Interviewer: The target is the bacterial UPF0102 protein KDB15_02725, or possibly one domain of it: MSVDPARSIRPVPRERPDSGGAHLALGRHGEDLAAAWYLERGYELIARNWRCPAGELDLVLRTGSTVVFCEVKTRTSERFGSPFEAVDRRRQGRLRSAALEFLRCETAGARSLRFDVAGVIGSAVEVRQDAF

The starting design is a 70-residue minibinder: SEEEWRYYAKKYLGDPAEFRREAREAVERAGISEELFDSLFRLFLQTIREGPTIPADPVDYFKEIVASLQ

In silico complex, binder last:
């Protein structure tokens, strides 16, 4: 029996039809761009869209002995507000609680922790390290 | 439980120095860096203030996280 590693035809992935698809696609695109920004700078991506009952983490990365939790904020343009406008306290609380649960549940050697915000406008990425 | 959460939130938000001392004692043998300890301490206080329910004893939870990071 041969292993068939090279299928010349594969099914096109089916996205659900778009009763919110354009917004979700923009969010995934922004997360892809933010992740790429970190990978180009030597970070390791260790989790993405990690969830627990307390909340959700957009990106979790490592650089050396630092574990970084990055919230991704995507906008089509700056006229819809800065992606770096303050994250409300309730959302910050959920992000911090999810980070604690991640650290409890996942094997990650760390000597320091950092919370970043990645602002994505169109295809442009700006990262504010240690943002909260 | 909600009662336990409120007890610990009130206790440690009213006396953060006590939480710091107890947390440091709980992880003294683990040998974590001061940077990691300070980061976790701040994260815990902020979570108690603003986040969902914490396990019944924040010091035990703190110790558990430090053990997971080793």

How does it sit on the target?

Designer: None of these binders has been made or tested; their structures and binding effects are predictions. The binder's third and fourth helices lie against a target helix and the neighboring strand. Binder L40, L43, F44, T47 and I65 cover a hydrophobic patch around target L100, L113 and F115. At its edges, binder E50 forms salt bridges with target R89 and R96, binder E64 pairs with target R104, and binder Y61 hydrogen-bonds to target E101. P52, in a binder loop, rests against target A54, R94 and S97.

Interviewer: What does the binder mutation A23→L do?

Designer: It is predicted to boost binding greatly, and this candidate becomes the best design so far. Position 23 is in the second helix, where neither alanine nor leucine keeps steady contact with the target. Leucine may fill out the binder's own core, but the interface contacts don't explain the gain.

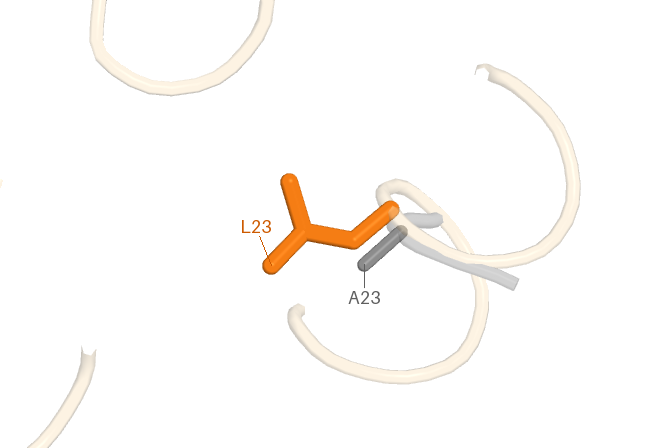
Binder A23→L, with the old side chain gray and the new one orange; target residues, blue in close-ups, are too distant to appear. Here and below, any dashes link polar atoms that lie close in one sampled model; a bond that most other predictions lack is treated as absent in the text.

Interviewer: With L23 kept, what about P52→A?

Designer: Predicted binding is essentially unchanged, so proline stays. Alanine gives up the loop's contacts with target A54, R94 and S97 and meets target G93 instead. Meanwhile, binder E50 reaches target Q92 and hydrogen-bonds to the G93 backbone, and binder E35 settles against target S112. These gains may offset the loss.

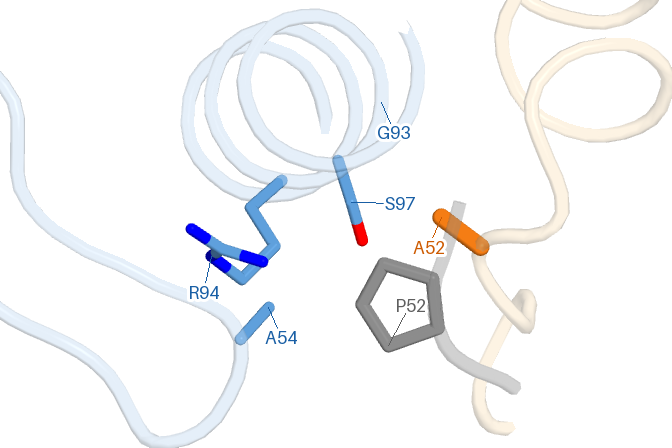
Binder P52→A beside target A54, G93, R94 and S97.

Interviewer: And E35→W, in the third helix?

Designer: That is predicted to diminish binding sharply. In the best design so far, the glutamate only grazes target R111 and S112, yet with tryptophan the binder has no reliable placement. A bulky ring may fit poorly at this polar edge.

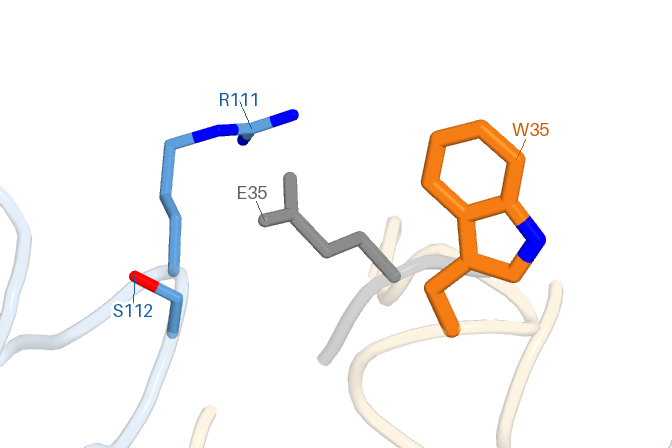
Binder E35→W, laid onto the earlier design's pose, near target R111 and S112.

Interviewer: How does Y61→D fare in the fourth helix?

Designer: Predicted binding is greatly diminished. Tyrosine hydrogen-bonds to target E101 and lies against target R104. The candidate has no dependable bound structure, but aspartate is probably too short for those contacts, and it would bring a negative charge near the target's glutamate.

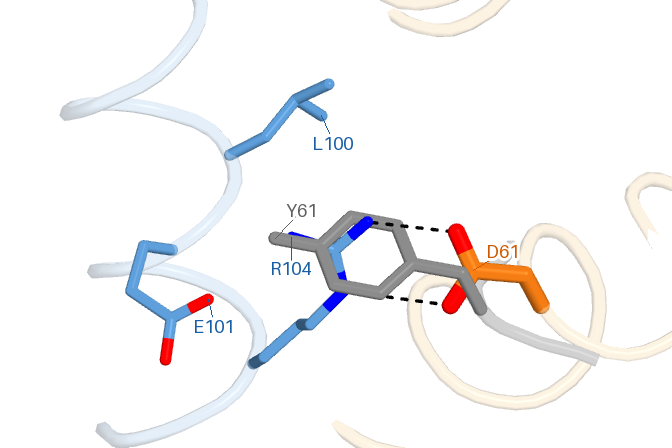
Binder Y61→D with target L100, E101 and R104.

Interviewer: Suppose L43→F comes together with L69→P.

Designer: The pair is predicted to diminish binding severely. Binder L43 nestles among target R96, L100 and F115, while binder L69 brushes target L103, G109 and A110. How the mutated binder sits is uncertain. Phenylalanine could crowd the central patch, and proline could disturb the end of the fourth helix, but their effects can't be separated.

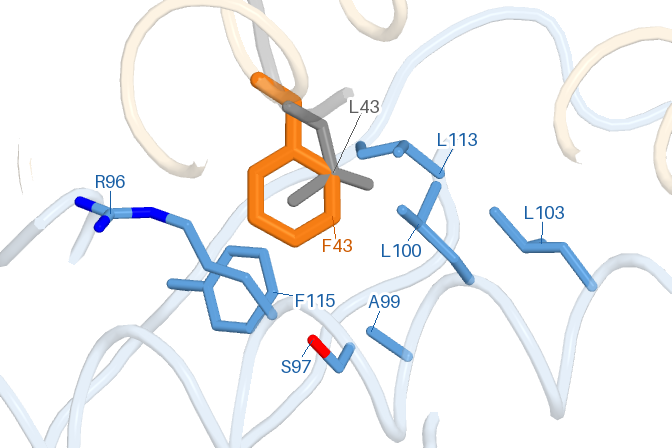
Binder L43→F among target residues including R96, L100, L113 and F115.

Interviewer: Back in the loop, what happens with P52→V?

Designer: Valine is predicted to diminish binding. It keeps contact with target S97 and trades target A54 and R94 for G93. Binder E50 also gains contact with target G93, including a hydrogen bond to its backbone. Since alanine is tolerated in this same design, the trouble may be valine's branched shape more than the missing proline ring.

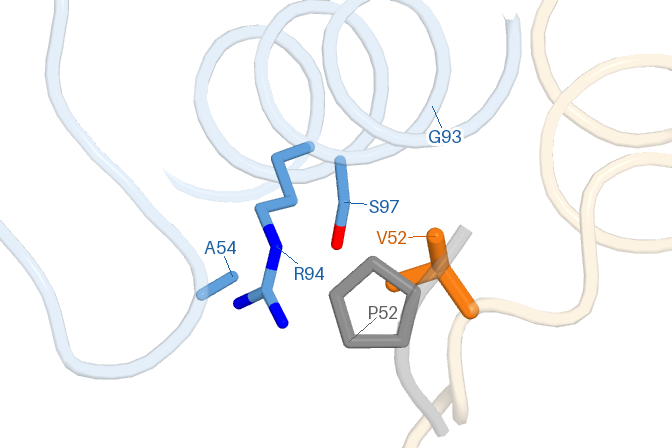
Binder P52→V beside target A54, G93, R94 and S97.

Interviewer: What about L43→D on its own?

Designer: It strongly diminishes predicted binding, and no convincing complex emerges. Aspartate might seem a partner for target R96, but leucine also contacts target L100 and F115. Burying a charge against those oily side chains would mean stripping away its water, which is probably too costly.

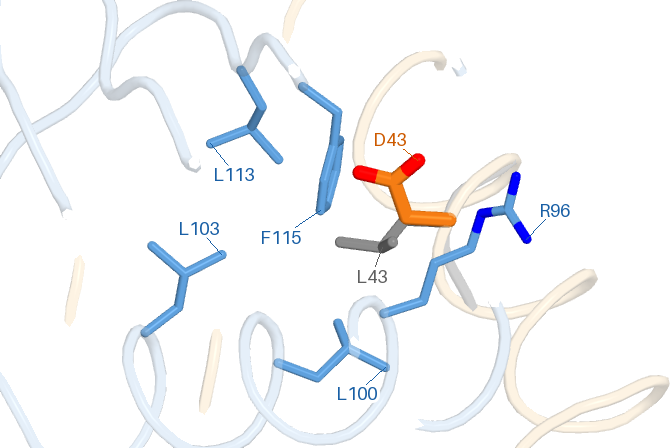
Binder L43→D, laid onto the earlier design's pose, with target R96, L100, L103, L113 and F115.

Interviewer: One helical turn along, how does Q46→Y do?

Designer: This candidate is predicted to diminish binding substantially. Glutamine lies against target R96. Tyrosine keeps that contact and adds target G93, but the salt bridge between binder E50 and target R96 disappears. The ring may gain surface at the expense of a more valuable charge pair.

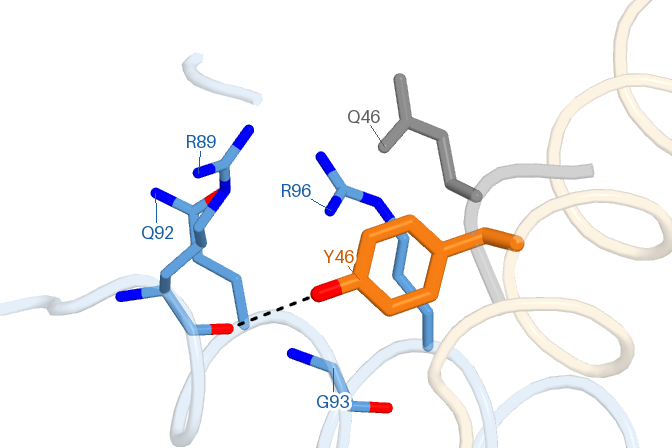
Binder Q46→Y near target R89, Q92, G93 and R96.

Interviewer: And S39→R, in the same helix?

Designer: Arginine is predicted to boost binding, and it joins L23 in the best design so far. Serine has no lasting target contact in the preceding design. Arginine reaches target F115 and hydrogen-bonds to the backbone of target F132, while binder T47 gains contact with target R96. Its length seems useful here, offering a hydrocarbon stem for an aromatic neighbor and a polar tip for the backbone.

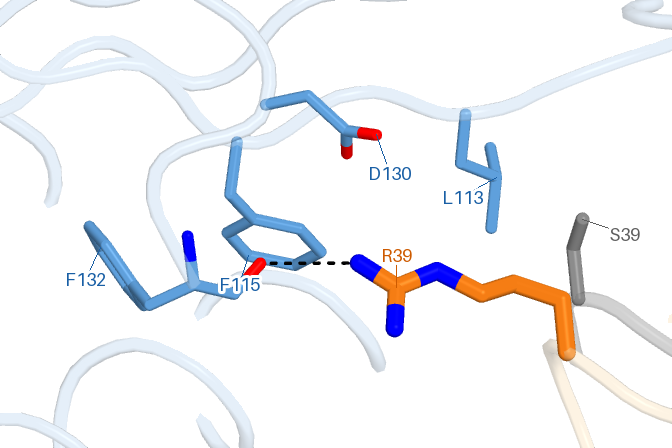
Binder S39→R with target L113, F115, D130 and F132.

Interviewer: From there, what do F44→E and T47→Y do together?

Designer: They are expected to diminish binding greatly. Binder F44 skims target L100, and binder T47 fits against target R96, S97 and L100. With both mutated, the binder can't be placed with confidence. A charge near the hydrophobic patch could be responsible, as could a large ring in threonine's small space.

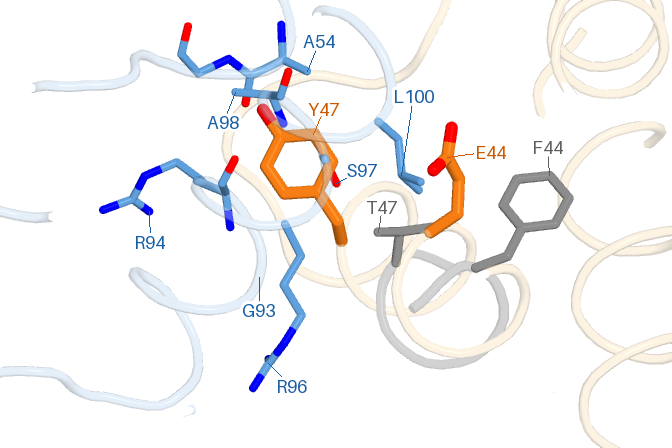
Binder T47→Y and F44→E, laid onto the earlier design's pose, near target residues including R96, S97 and L100.

Interviewer: How about L43→R with E64→I?

Designer: Binding is heavily diminished in the prediction, with no trustworthy bound arrangement. Arginine would put a charge where leucine meets target L100 and F115, next to the already positive target R96. Isoleucine cannot keep binder E64's salt bridge with target R104. Either change, or both, could account for the loss.

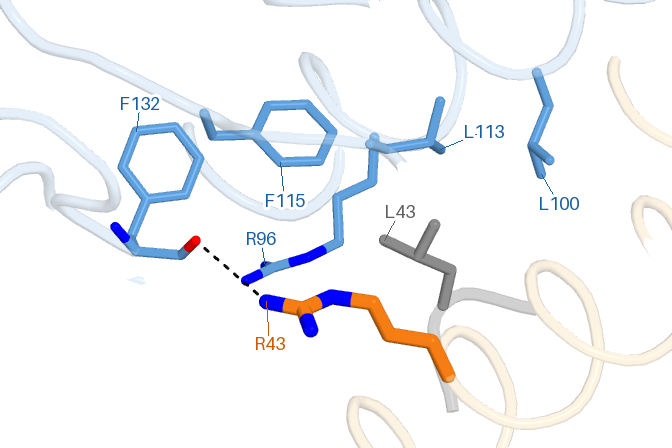
Binder L43→R with target R96, L100, L113, F115 and F132.

Interviewer: What comes of combining L40→K and Y61→H?

Designer: That combination is predicted to diminish binding markedly. Binder L40 leans on target L113, a contact that suits leucine better than charged lysine. Binder Y61 hydrogen-bonds to both the side chain and backbone of target E101 and lies against target R104, and histidine may fall short of them. The new complex is too uncertain to check either idea.

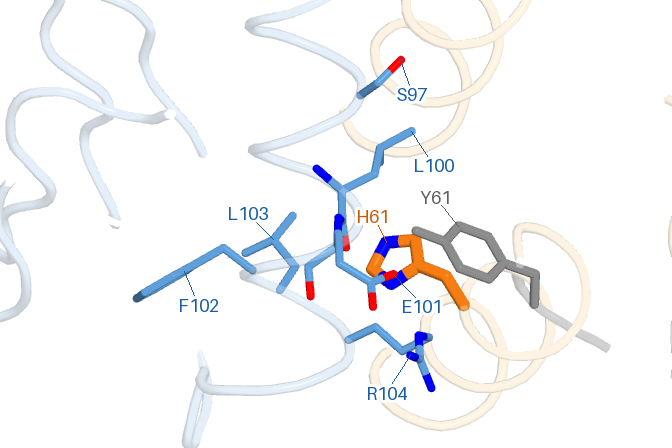
Binder Y61→H, laid onto the earlier design's pose, near target residues including L100, E101 and R104.

Interviewer: And Q46→F with E64→F?

Designer: Together they diminish predicted binding by a wide margin, leaving the binder's position unresolved. Binder Q46 hydrogen-bonds to target R96, and binder E64 pairs with target R104. Phenylalanine can stack against arginine, but it supplies neither of these polar interactions, which may explain the result. Neither mutation is isolated here.

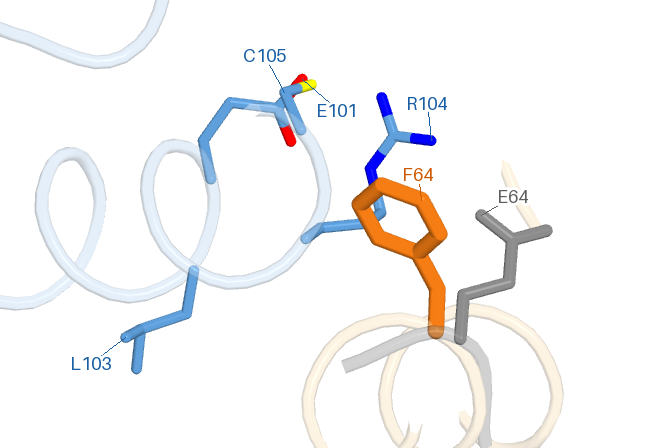
Binder E64→F, laid onto the earlier design's pose, with target E101, L103, R104 and C105.

Interviewer: What about F44→M with I54→P?

Designer: This pair is predicted to boost binding, so both enter the best design so far, alongside L23 and R39. Methionine touches target L100 only lightly, as phenylalanine does. At binder loop position 54, neither isoleucine nor proline has steady target contact. The contacts don't explain the gain. Better internal packing or a stiffer loop is possible, but neither mutation can take the credit alone.

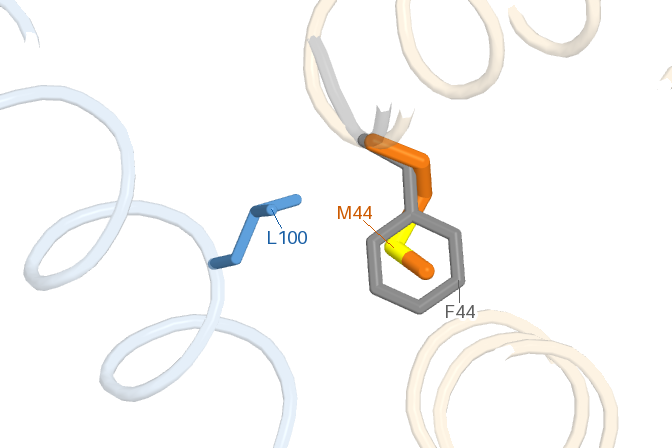
Binder F44→M beside target L100.

Interviewer: On that design, how do R39→E and P52→A fare?

Designer: They are predicted to diminish binding steeply. Glutamate loses arginine's contacts with target F115 and F132 and only grazes target L113. Alanine just brushes target S97, whereas proline rests on target A54, R94 and S97, with its backbone hydrogen-bonded to that serine. Binder E50 gains contact with target G93, but binder Y61 loses its bond to the target E101 backbone, and binder S68 no longer lies against target R104. The disturbance seems to spread across the interface.

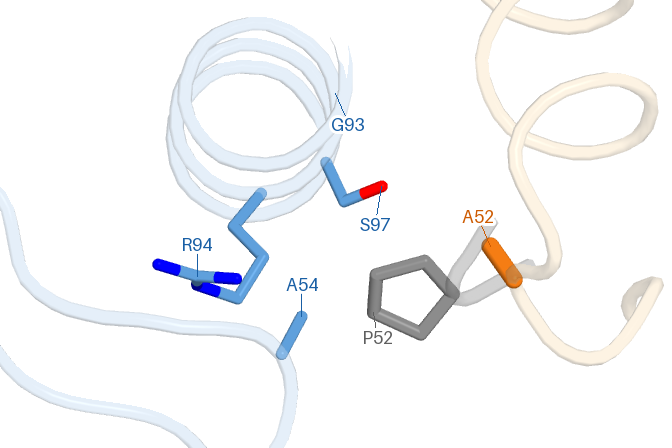
Binder P52→A, from the paired mutations, with target A54, G93, R94 and S97.

Interviewer: What if P52→A is made alone in that design?

Designer: By itself it is predicted to diminish binding greatly. Alanine again keeps only a faint touch on target S97. Binder R39 leaves target F115 and F132 for the target L113 backbone, and binder E50 loses its salt bridge with target R89. New hydrogen bonds, from the binder A30 backbone to target R111 and from binder E50 to the target G93 backbone, apparently don't compensate. The same mutation is neutral before binder R39, M44 and P54 arrive, so proline's value seems to depend on the surrounding sequence.

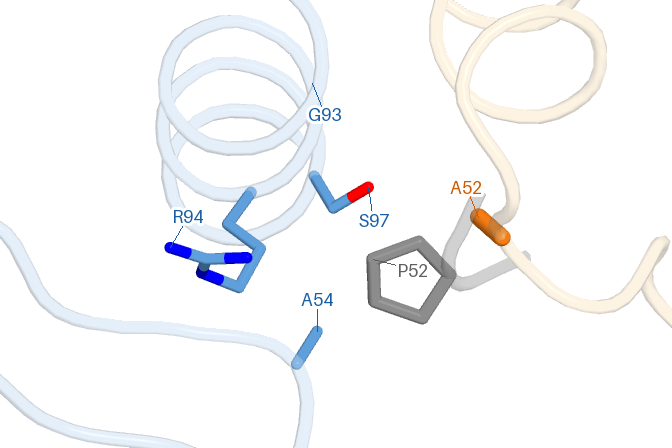
Binder P52→A alone, with target A54, G93, R94 and S97.

Interviewer: And its loop neighbor, G51→A?

Designer: That diminishes predicted binding, so glycine stays. Both residues lightly touch target G93, R94 and S97. With alanine, binder P52 loses its packing against target S97, although binder Y61 gains contact with target L100. Glycine may allow a backbone shape that seats the proline better.

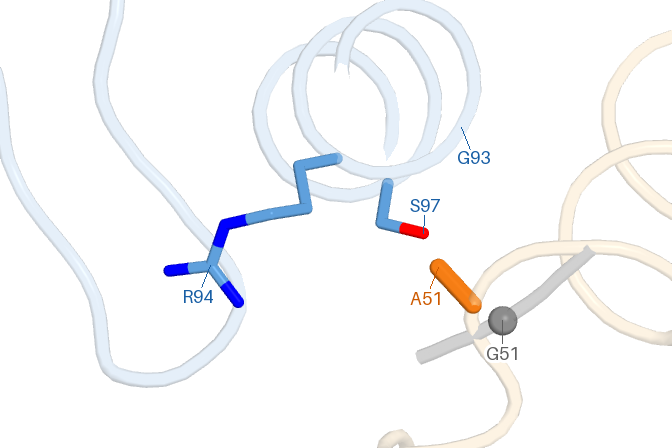
Binder G51→A near target G93, R94 and S97.

Interviewer: Which candidate is best overall?

Designer: The one carrying A23→L, S39→R, F44→M and I54→P, which together are predicted to boost binding greatly over the start. Its sequence is: SEEEWRYYAKKYLGDPAEFRRELREAVERAGISEELFDRLFRLMLQTIREGPTPPADPVDYFKEIVASLQ

Its interface is confidently modelled. Of the mutated residues, only R39 makes firm contact with the target.

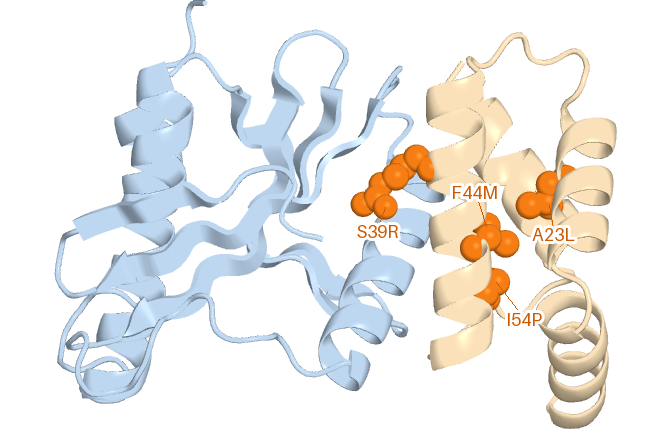
The whole final complex, with the target pale blue, the binder pale orange and the side chains that differ from the start as orange spheres.

Interviewer: So what does this target want from a binder?

Designer: The predictions favor a hydrophobic center with polar partners around it. At the center, binder L43 covers target L100 and F115, with a small T47 and an aliphatic I65 also meeting that leucine. Binder L36 and L69 extend the cover to target L113 and L103.

Around the rim, they favor acidic side chains at binder 50 and 64 for target R89, R96 and R104, glutamine at 46 for target R96, and tyrosine at 61 for target E101. A long arginine at binder 39 and a small serine at 68 hydrogen-bond to the target's backbone. The final design does best with G51 and P52 in its loop. Positions with little or no target contact count too, with binder L23 favored, and M44 and P54 favored as a pair.

They argue against charge at binder 43, aspartate at 61, and bulky rings at 35 or 46. Evidence against changing binder 40, 47, 64 or 69 is less direct, since it comes only from paired mutations. A mutation tolerated in one design also needs checking again once other positions change.